Student: The target is 3-hydroxylacyl-ACP dehydratase from Pseudomonadota.

Target sequence: MTPCPWPIDDLLPHGRPMILIDAVDGYTADGLQASVTVRAGDPFIDRDRGAPAHLAIEWMAQACGAFVGVEARRAGAPVRLGLLLGTRNFAARQPWFPVGTRVGIRVALVYRDGEMGVFDCAVTVAKGSAAGDTVAEAQLTVYQPQDARSLLENDT

Starting nanobody: EVQLVESGGGLVQPGGSLTLSCAASGFTVSVYPMAWYRQAPGKKRELVAGILVIGITSYMDSVKGRFTISRDNAKNSVYLQMNSLRAEDTAVYYCATDVNDDDDDESGDDMGLWGQGTLVTVSS

Structure prediction before any mutation:
């Protein structure tokens, strides 16, 4: 696991406040570990209940985007828009992640064909002093065309 | 051509309601996060409401319970229902999304695509 030298802002095309993860903790040739703390007052966070479980899909998607962003930064290329095309087998072991929860997101590239990648994704949480248990998982399909116009046209 | 066109703004009395519409063309709203922002004169632009691809919504504190963001995939549109309007809601409202990946990648507060805005005036 290589430490990531870039802040998350440099790895995603999203503008604040839509960047939901805090940092990339490390990466490999085929994967990435990211982190976020659930905070009251952040977008999509309920002040009383925390993050809804389905928000984990967005965390996973942004971690996949960050992996591609790391590849871009290492290659000296621009960070490009990615599109979440699909989610399979989403499972969550709890309906909410309370405010204060420290969340780890791990994504691993399973398959890549040109501009399309399939990632196995997992979310872990620290629970008091317990080691991070996997509390959500999914397989995501992400598409990142070389030209942003092909994302916006109906014929590709 | 890719664009967002807001409509539905106008003059309304305090306590009144308005529905803002955002019609998208050149892309499909269901596969992008969508947001409404507003900017009052002399103030910074602020996020009012957002809706993620997966349907989860978010609201700024001062509008919770009064405003509702929604998406109609058949009309390729996003809406902001504004109820119980107050003078401090007066602003130009913008629809925005994250579809442009190479022109503004260093701006931390910009979505990639913005509409022209629609003015909402709540007269005291």

Every structure and binding effect here is computed rather than measured.

The first candidate is L52I. In the binder's CDR2, Leu52 rests against target Phe44 and Glu58. What happens?

Tutor: Predicted binding is reduced, and no reliable pose emerges. Isoleucine branches closer to the backbone, which may fit this spot poorly.

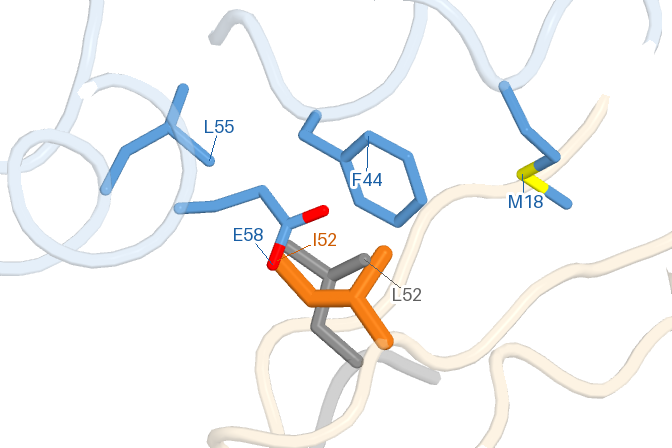
L52I near target Met18, Phe44, Leu55 and Glu58, with the old side chain gray, the new one orange and target residues blue. The close-ups each come from a single predicted structure, whose polar contacts are dashed; the description keeps to bonds found in a majority of the models.

Student: What about S58Y with D101M? Binder Ser58 contacts target Pro43 and Phe44, hydrogen-bonding to the latter's backbone. Asp101 in CDR3 grazes target Pro13, Val79 and Ala148.

Tutor: The pair ranks lower than the start, with an uncertain placement. Tyrosine may be too bulky, but either substitution could be responsible.

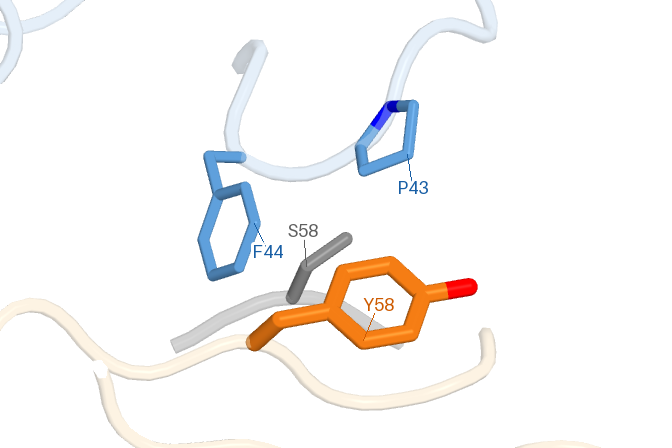
S58Y beside target Pro43 and Phe44.

Student: And G50Y? Gly50 in CDR2 only brushes target Phe44.

Tutor: It is predicted to be harmful. The binder has no dependable pose, so crowding by the new ring is only a guess.

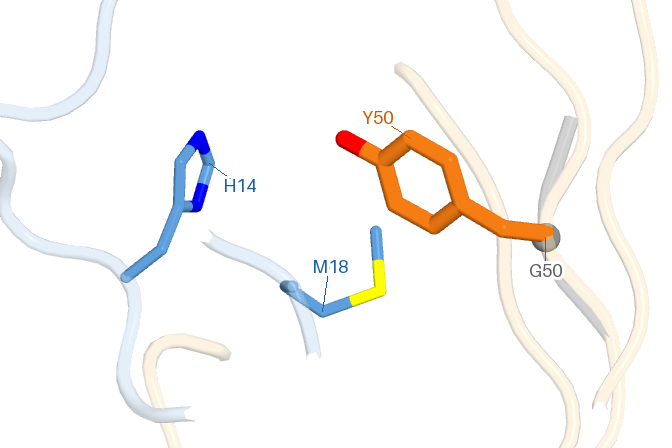
G50Y near target His14 and Met18, with the old binder laid onto the new pose.

Student: V99A trims a CDR3 valine that lightly touches target Leu81 and Leu152. Does that matter?

Tutor: Predicted binding is essentially unchanged, so the start remains the current lead. Alanine still grazes Leu81, and binder Asp102 gains a salt bridge to target Arg149. The valine apparently contributes little.

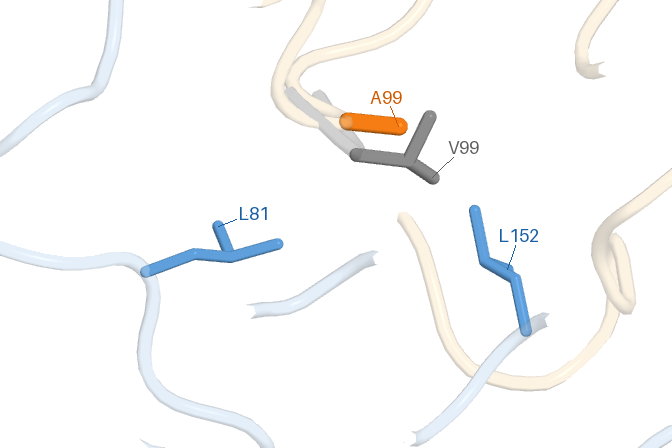
V99A beside target Leu81 and Leu152.

Student: Next come F27M and S58K. Phe27 in CDR1 lies against target Leu152, and binder Ser58 against target Pro43 and Phe44.

Tutor: This candidate ranks far lower and cannot be placed reliably. A long, charged lysine may suit that nonpolar patch badly, though losing the binder's aromatic ring could also matter.

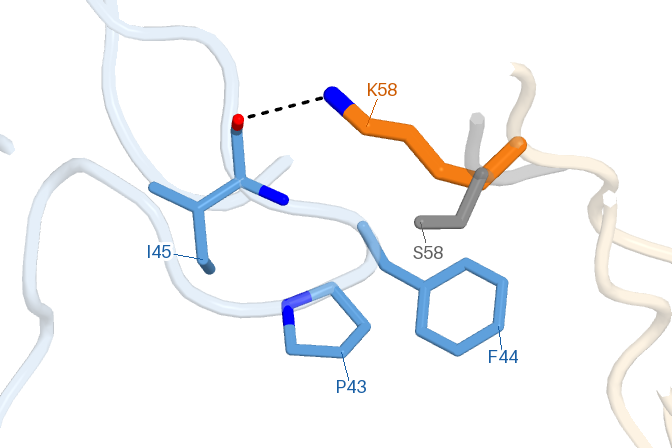
S58K near target Pro43, Phe44 and Ile45.

Student: Suppose G50Y and L52I are combined, at the CDR2 positions that respectively brush and press against target Phe44?

Tutor: Together they underperform in silico, as each does alone. The pose is again uncertain, with no sign that one compensates for the other.

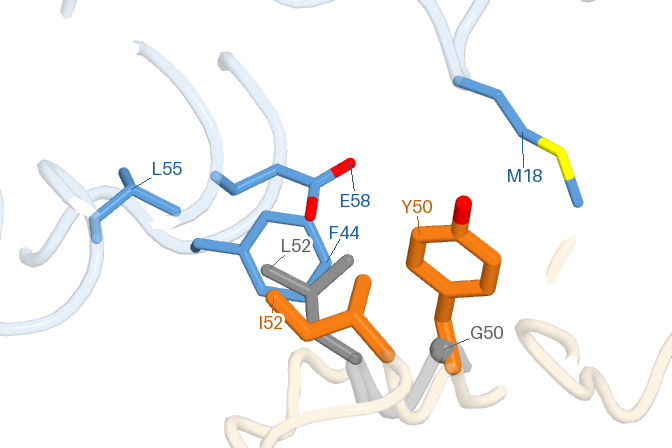
L52I and G50Y near target Met18, Phe44, Leu55 and Glu58.

Student: How about D105W with S107P? Neither Asp105 nor Ser107, both in CDR3, touches the target consistently.

Tutor: Predicted binding is improved, and this becomes the current lead. Trp105 lies against target Asp10 and Pro13, while Pro107 skims target Asp9 and Asp10. Binder Asp98 also gains a hydrogen bond to target His14. The indole probably adds buried surface and proline may steady the loop, but their effects aren't separated.

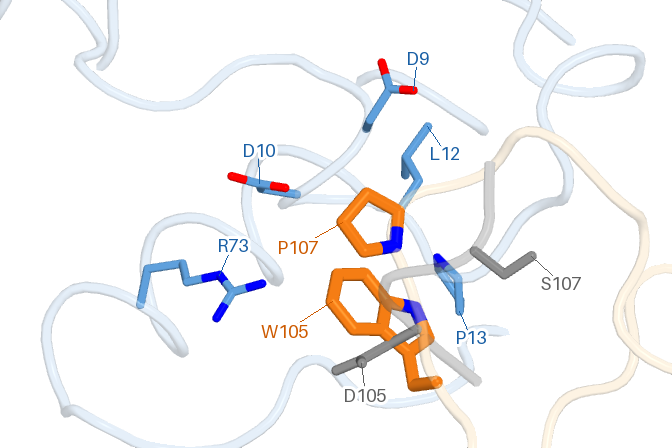
D105W and S107P near target Asp9, Asp10, Leu12, Pro13 and Arg73.

Student: Then V31R and G112R. Val31 in CDR1 contacts target Leu83, while Gly112 in CDR3 has no steady partner.

Tutor: The pair is predicted to be strongly beneficial, and both are carried forward. Arg31 keeps Leu83 and reaches target Asp155, and binder Pro107 settles against target Asp9. Arginine's hydrocarbon stem and positive tip plausibly suit a leucine near an acid. Arg112 makes no steady contact here, but may still share the credit.

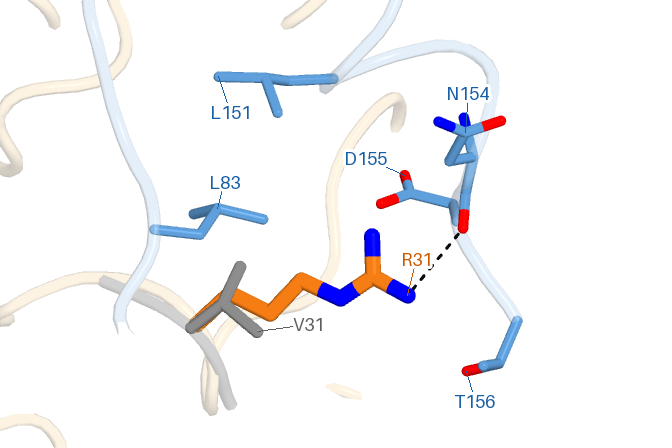
V31R near target Leu83, Leu151 and Asp155.

Student: What does G26A do? Gly26 in CDR1 just reaches target Leu152.

Tutor: It is predicted to be neutral and isn't kept. Alanine only skims target Leu152 and Glu153, suggesting a peripheral position.

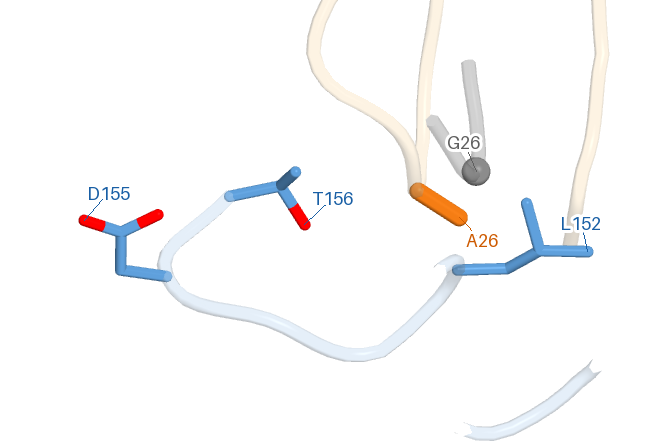
G26A near target Leu152, Asp155 and Thr156.

Student: Now S58T with V99W. Binder Ser58 still meets target Pro43 and Phe44, and binder Val99 now rests on target Leu152.

Tutor: This candidate outperforms the current lead in silico and replaces it. Thr58 preserves both contacts and the hydrogen bond to Phe44's backbone, while Trp99 only grazes target Leu81. Unlike tyrosine or lysine, threonine remains small with a hydroxyl, which may explain its fit. The contacts don't reveal which substitution brings the gain.

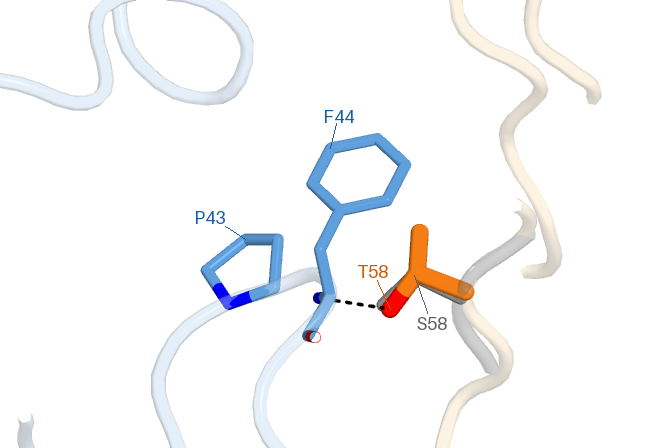
S58T beside target Pro43 and Phe44.

Student: And D98G? Asp98 in CDR3 lies against target His14 and hydrogen-bonds to it and to the backbone of target Gly15.

Tutor: Predicted binding is greatly reduced. Glycine makes a backbone hydrogen bond with Gly15, but loses His14, and the pose shifts. Binder Pro33 leaves target His14 and Met18, and binder Asp103 loses its salt bridge to target Arg80. New CDR1 contacts with target Leu152 and Asp155 don't compensate. The aspartate seems to anchor the loop.

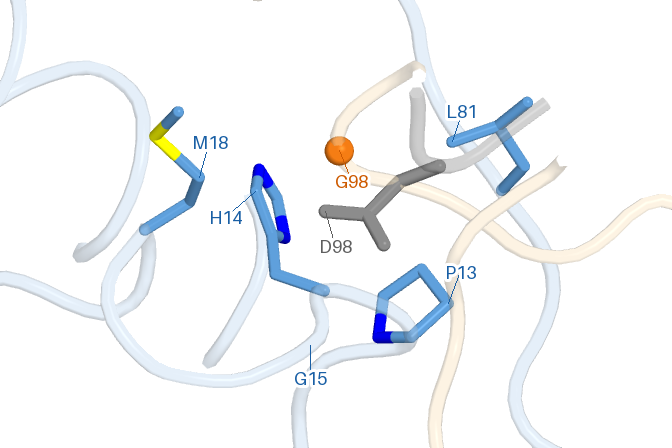
D98G near target Pro13, His14, Gly15 and Met18.

Student: What of L52F with D103I? Binder Leu52 contacts target Phe44 and Glu58, and Asp103 in CDR3 pairs with target Arg80.

Tutor: They are predicted to be highly deleterious, leaving no trustworthy pose. The ring may crowd CDR2, and isoleucine cannot form a salt bridge. Either could account for it.

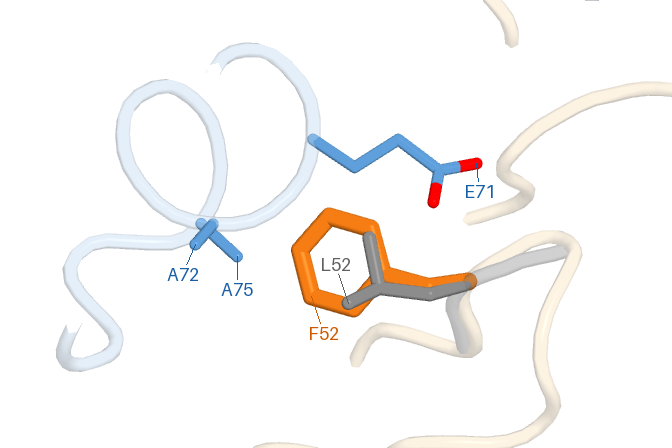
L52F near target Glu71, Ala72 and Ala75, with the old binder laid onto the new pose.

Student: P107Y changes the CDR3 proline lying against target Asp9 and Asp10. How does it fare?

Tutor: It ranks lower. Tyrosine keeps both contacts, but binder Pro33 loses target His14 and binder Trp105 loses target Leu12. Proline's value may therefore lie in shaping the loop.

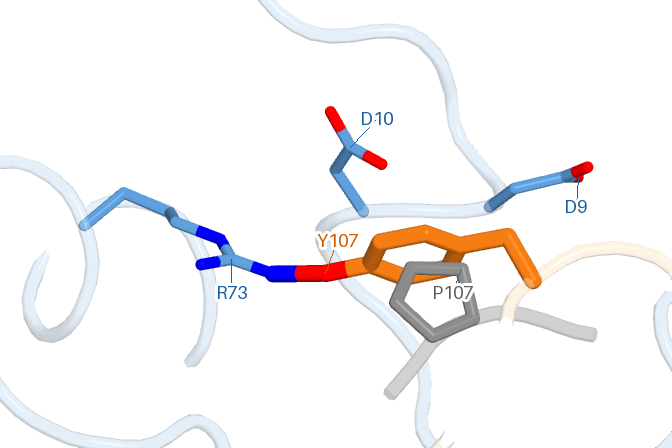
P107Y near target Asp9, Asp10 and Arg73.

Student: What about L52M with D103F, again replacing the leucine at target Phe44 and Glu58 and the aspartate at target Arg80?

Tutor: Predicted binding is sharply reduced. Met52 keeps its partners and adds target Met18 and Leu20, while Phe103 touches target Arg80, Asp147 and Ala148. However, the salt bridge disappears, as does binder Pro33's contact with target His14. Extra contacts apparently cannot replace charge pairing, leucine's shape, or both.

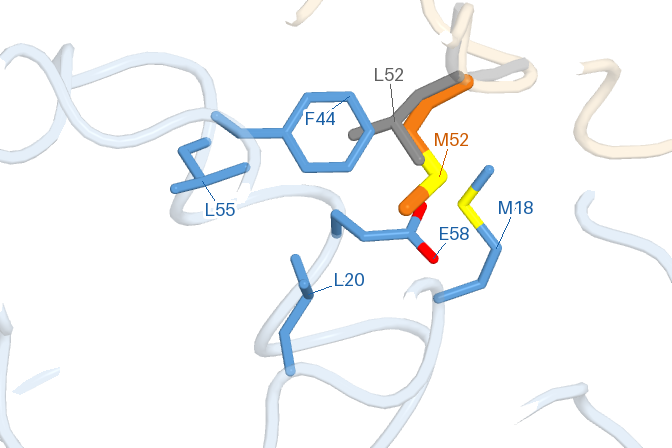
L52M among target Met18, Leu20, Phe44, Leu55 and Glu58.

Student: And G50F with I56M? In CDR2, Gly50 brushes target Met18 and Phe44, while Ile56 sits against target Phe44, His54 and Leu55.

Tutor: This candidate underperforms by a wide margin in silico. Phe50 presses on target Pro17, Met18 and Phe44, and Met56 adds target Pro52. Binder Leu52 gains Met18, but binder Pro33, Asp61 and Met111 lose target His14, Arg47 and Met18, respectively. Bulk at position 50 may displace neighbors, consistent with G50Y, although I56M could contribute.

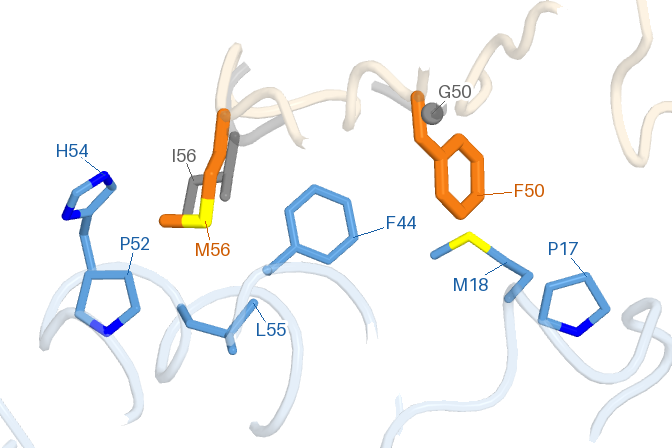
I56M and G50F near target Pro17, Met18, Phe44, Pro52, His54 and Leu55.

Student: Consider P33V with I54Y. Pro33 in CDR1 contacts target His14 and Met18, and Ile54 in CDR2 contacts target Ile57.

Tutor: The combination is predicted to be very harmful, and its placement is unreliable. Tyrosine might be too large beside Ile57, but the valine's role is unresolved.

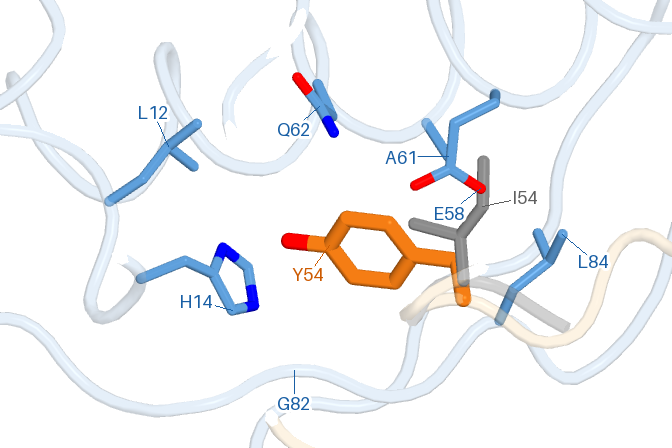
I54Y near target Leu12, His14, Glu58 and Leu84, with the old binder laid onto the new pose.

Student: What about P33G, replacing that same proline at target His14 and Met18?

Tutor: It ranks higher and becomes the current lead. Glycine only grazes Met18, but binder Asp98 now rests against that residue. Binder Trp105 hydrogen-bonds to the backbone of target Val79, and binder Gly108 regains a backbone hydrogen bond with target Arg16 seen in the starting design. Removing the ring may give CDR3 room to settle.

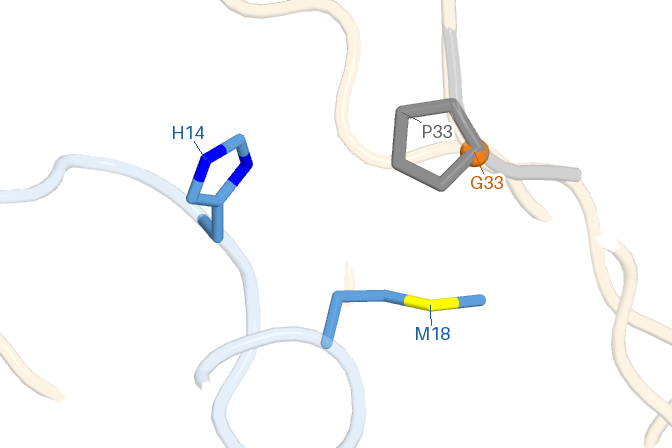
P33G beside target His14 and Met18.

Student: Which candidate ranks highest overall?

Tutor: That one, carrying V31R, P33G, S58T, V99W, D105W, S107P and G112R. It ranks far above the start, and its interface is predicted with confidence.

Final sequence: EVQLVESGGGLVQPGGSLTLSCAASGFTVSRYGMAWYRQAPGKKRELVAGILVIGITTYMDSVKGRFTISRDNAKNSVYLQMNSLRAEDTAVYYCATDWNDDDDWEPGDDMRLWGQGTLVTVSS

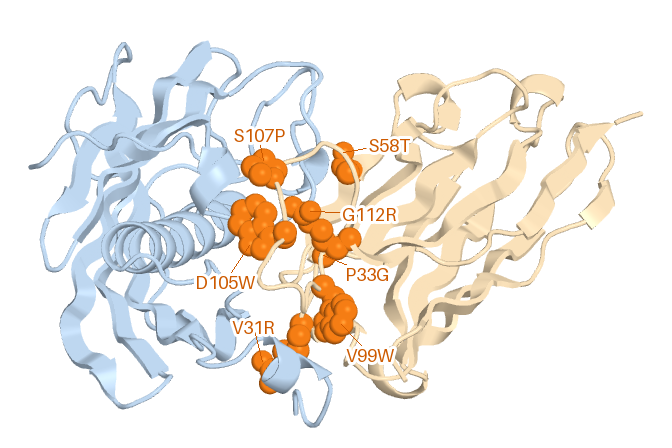
The final complex, with the target pale blue, the binder pale orange and side chains that differ from the start as orange spheres.

Student: So what does this target want from a binder?

Tutor: In CDR2, the predictions favor aliphatic side chains, Leu52, Ile54 and Ile56, over target Phe44 and the helix spanning His54 to Glu58. Binder position 58 suits a small hydroxyl residue that bonds to Phe44's backbone.

The favored polar anchors are acids: binder Asp98 at target His14, Asp103 at target Arg80, and framework Asp61 at target Arg47.

In CDR3, a large aromatic at 105 covers target Asp10, Leu12, Pro13 and Val79, with proline preferred at 107. In the final model, binder Trp99 contacts target Leu152 and bonds to target Leu151's backbone, while binder Arg112 bonds to target Pro13's backbone. Arg31 and Tyr32 in CDR1 cover target Leu83. The substitutions among these arrive in pairs, so their individual worth is uncertain.

The predictions favor glycine at binder positions 33 and 50. They argue against aromatic rings at 50 or 107 and against replacing Leu52 or stripping Asp98's side chain. On paired evidence only, they also disfavor large residues at 58 and hydrophobic replacements for Asp103.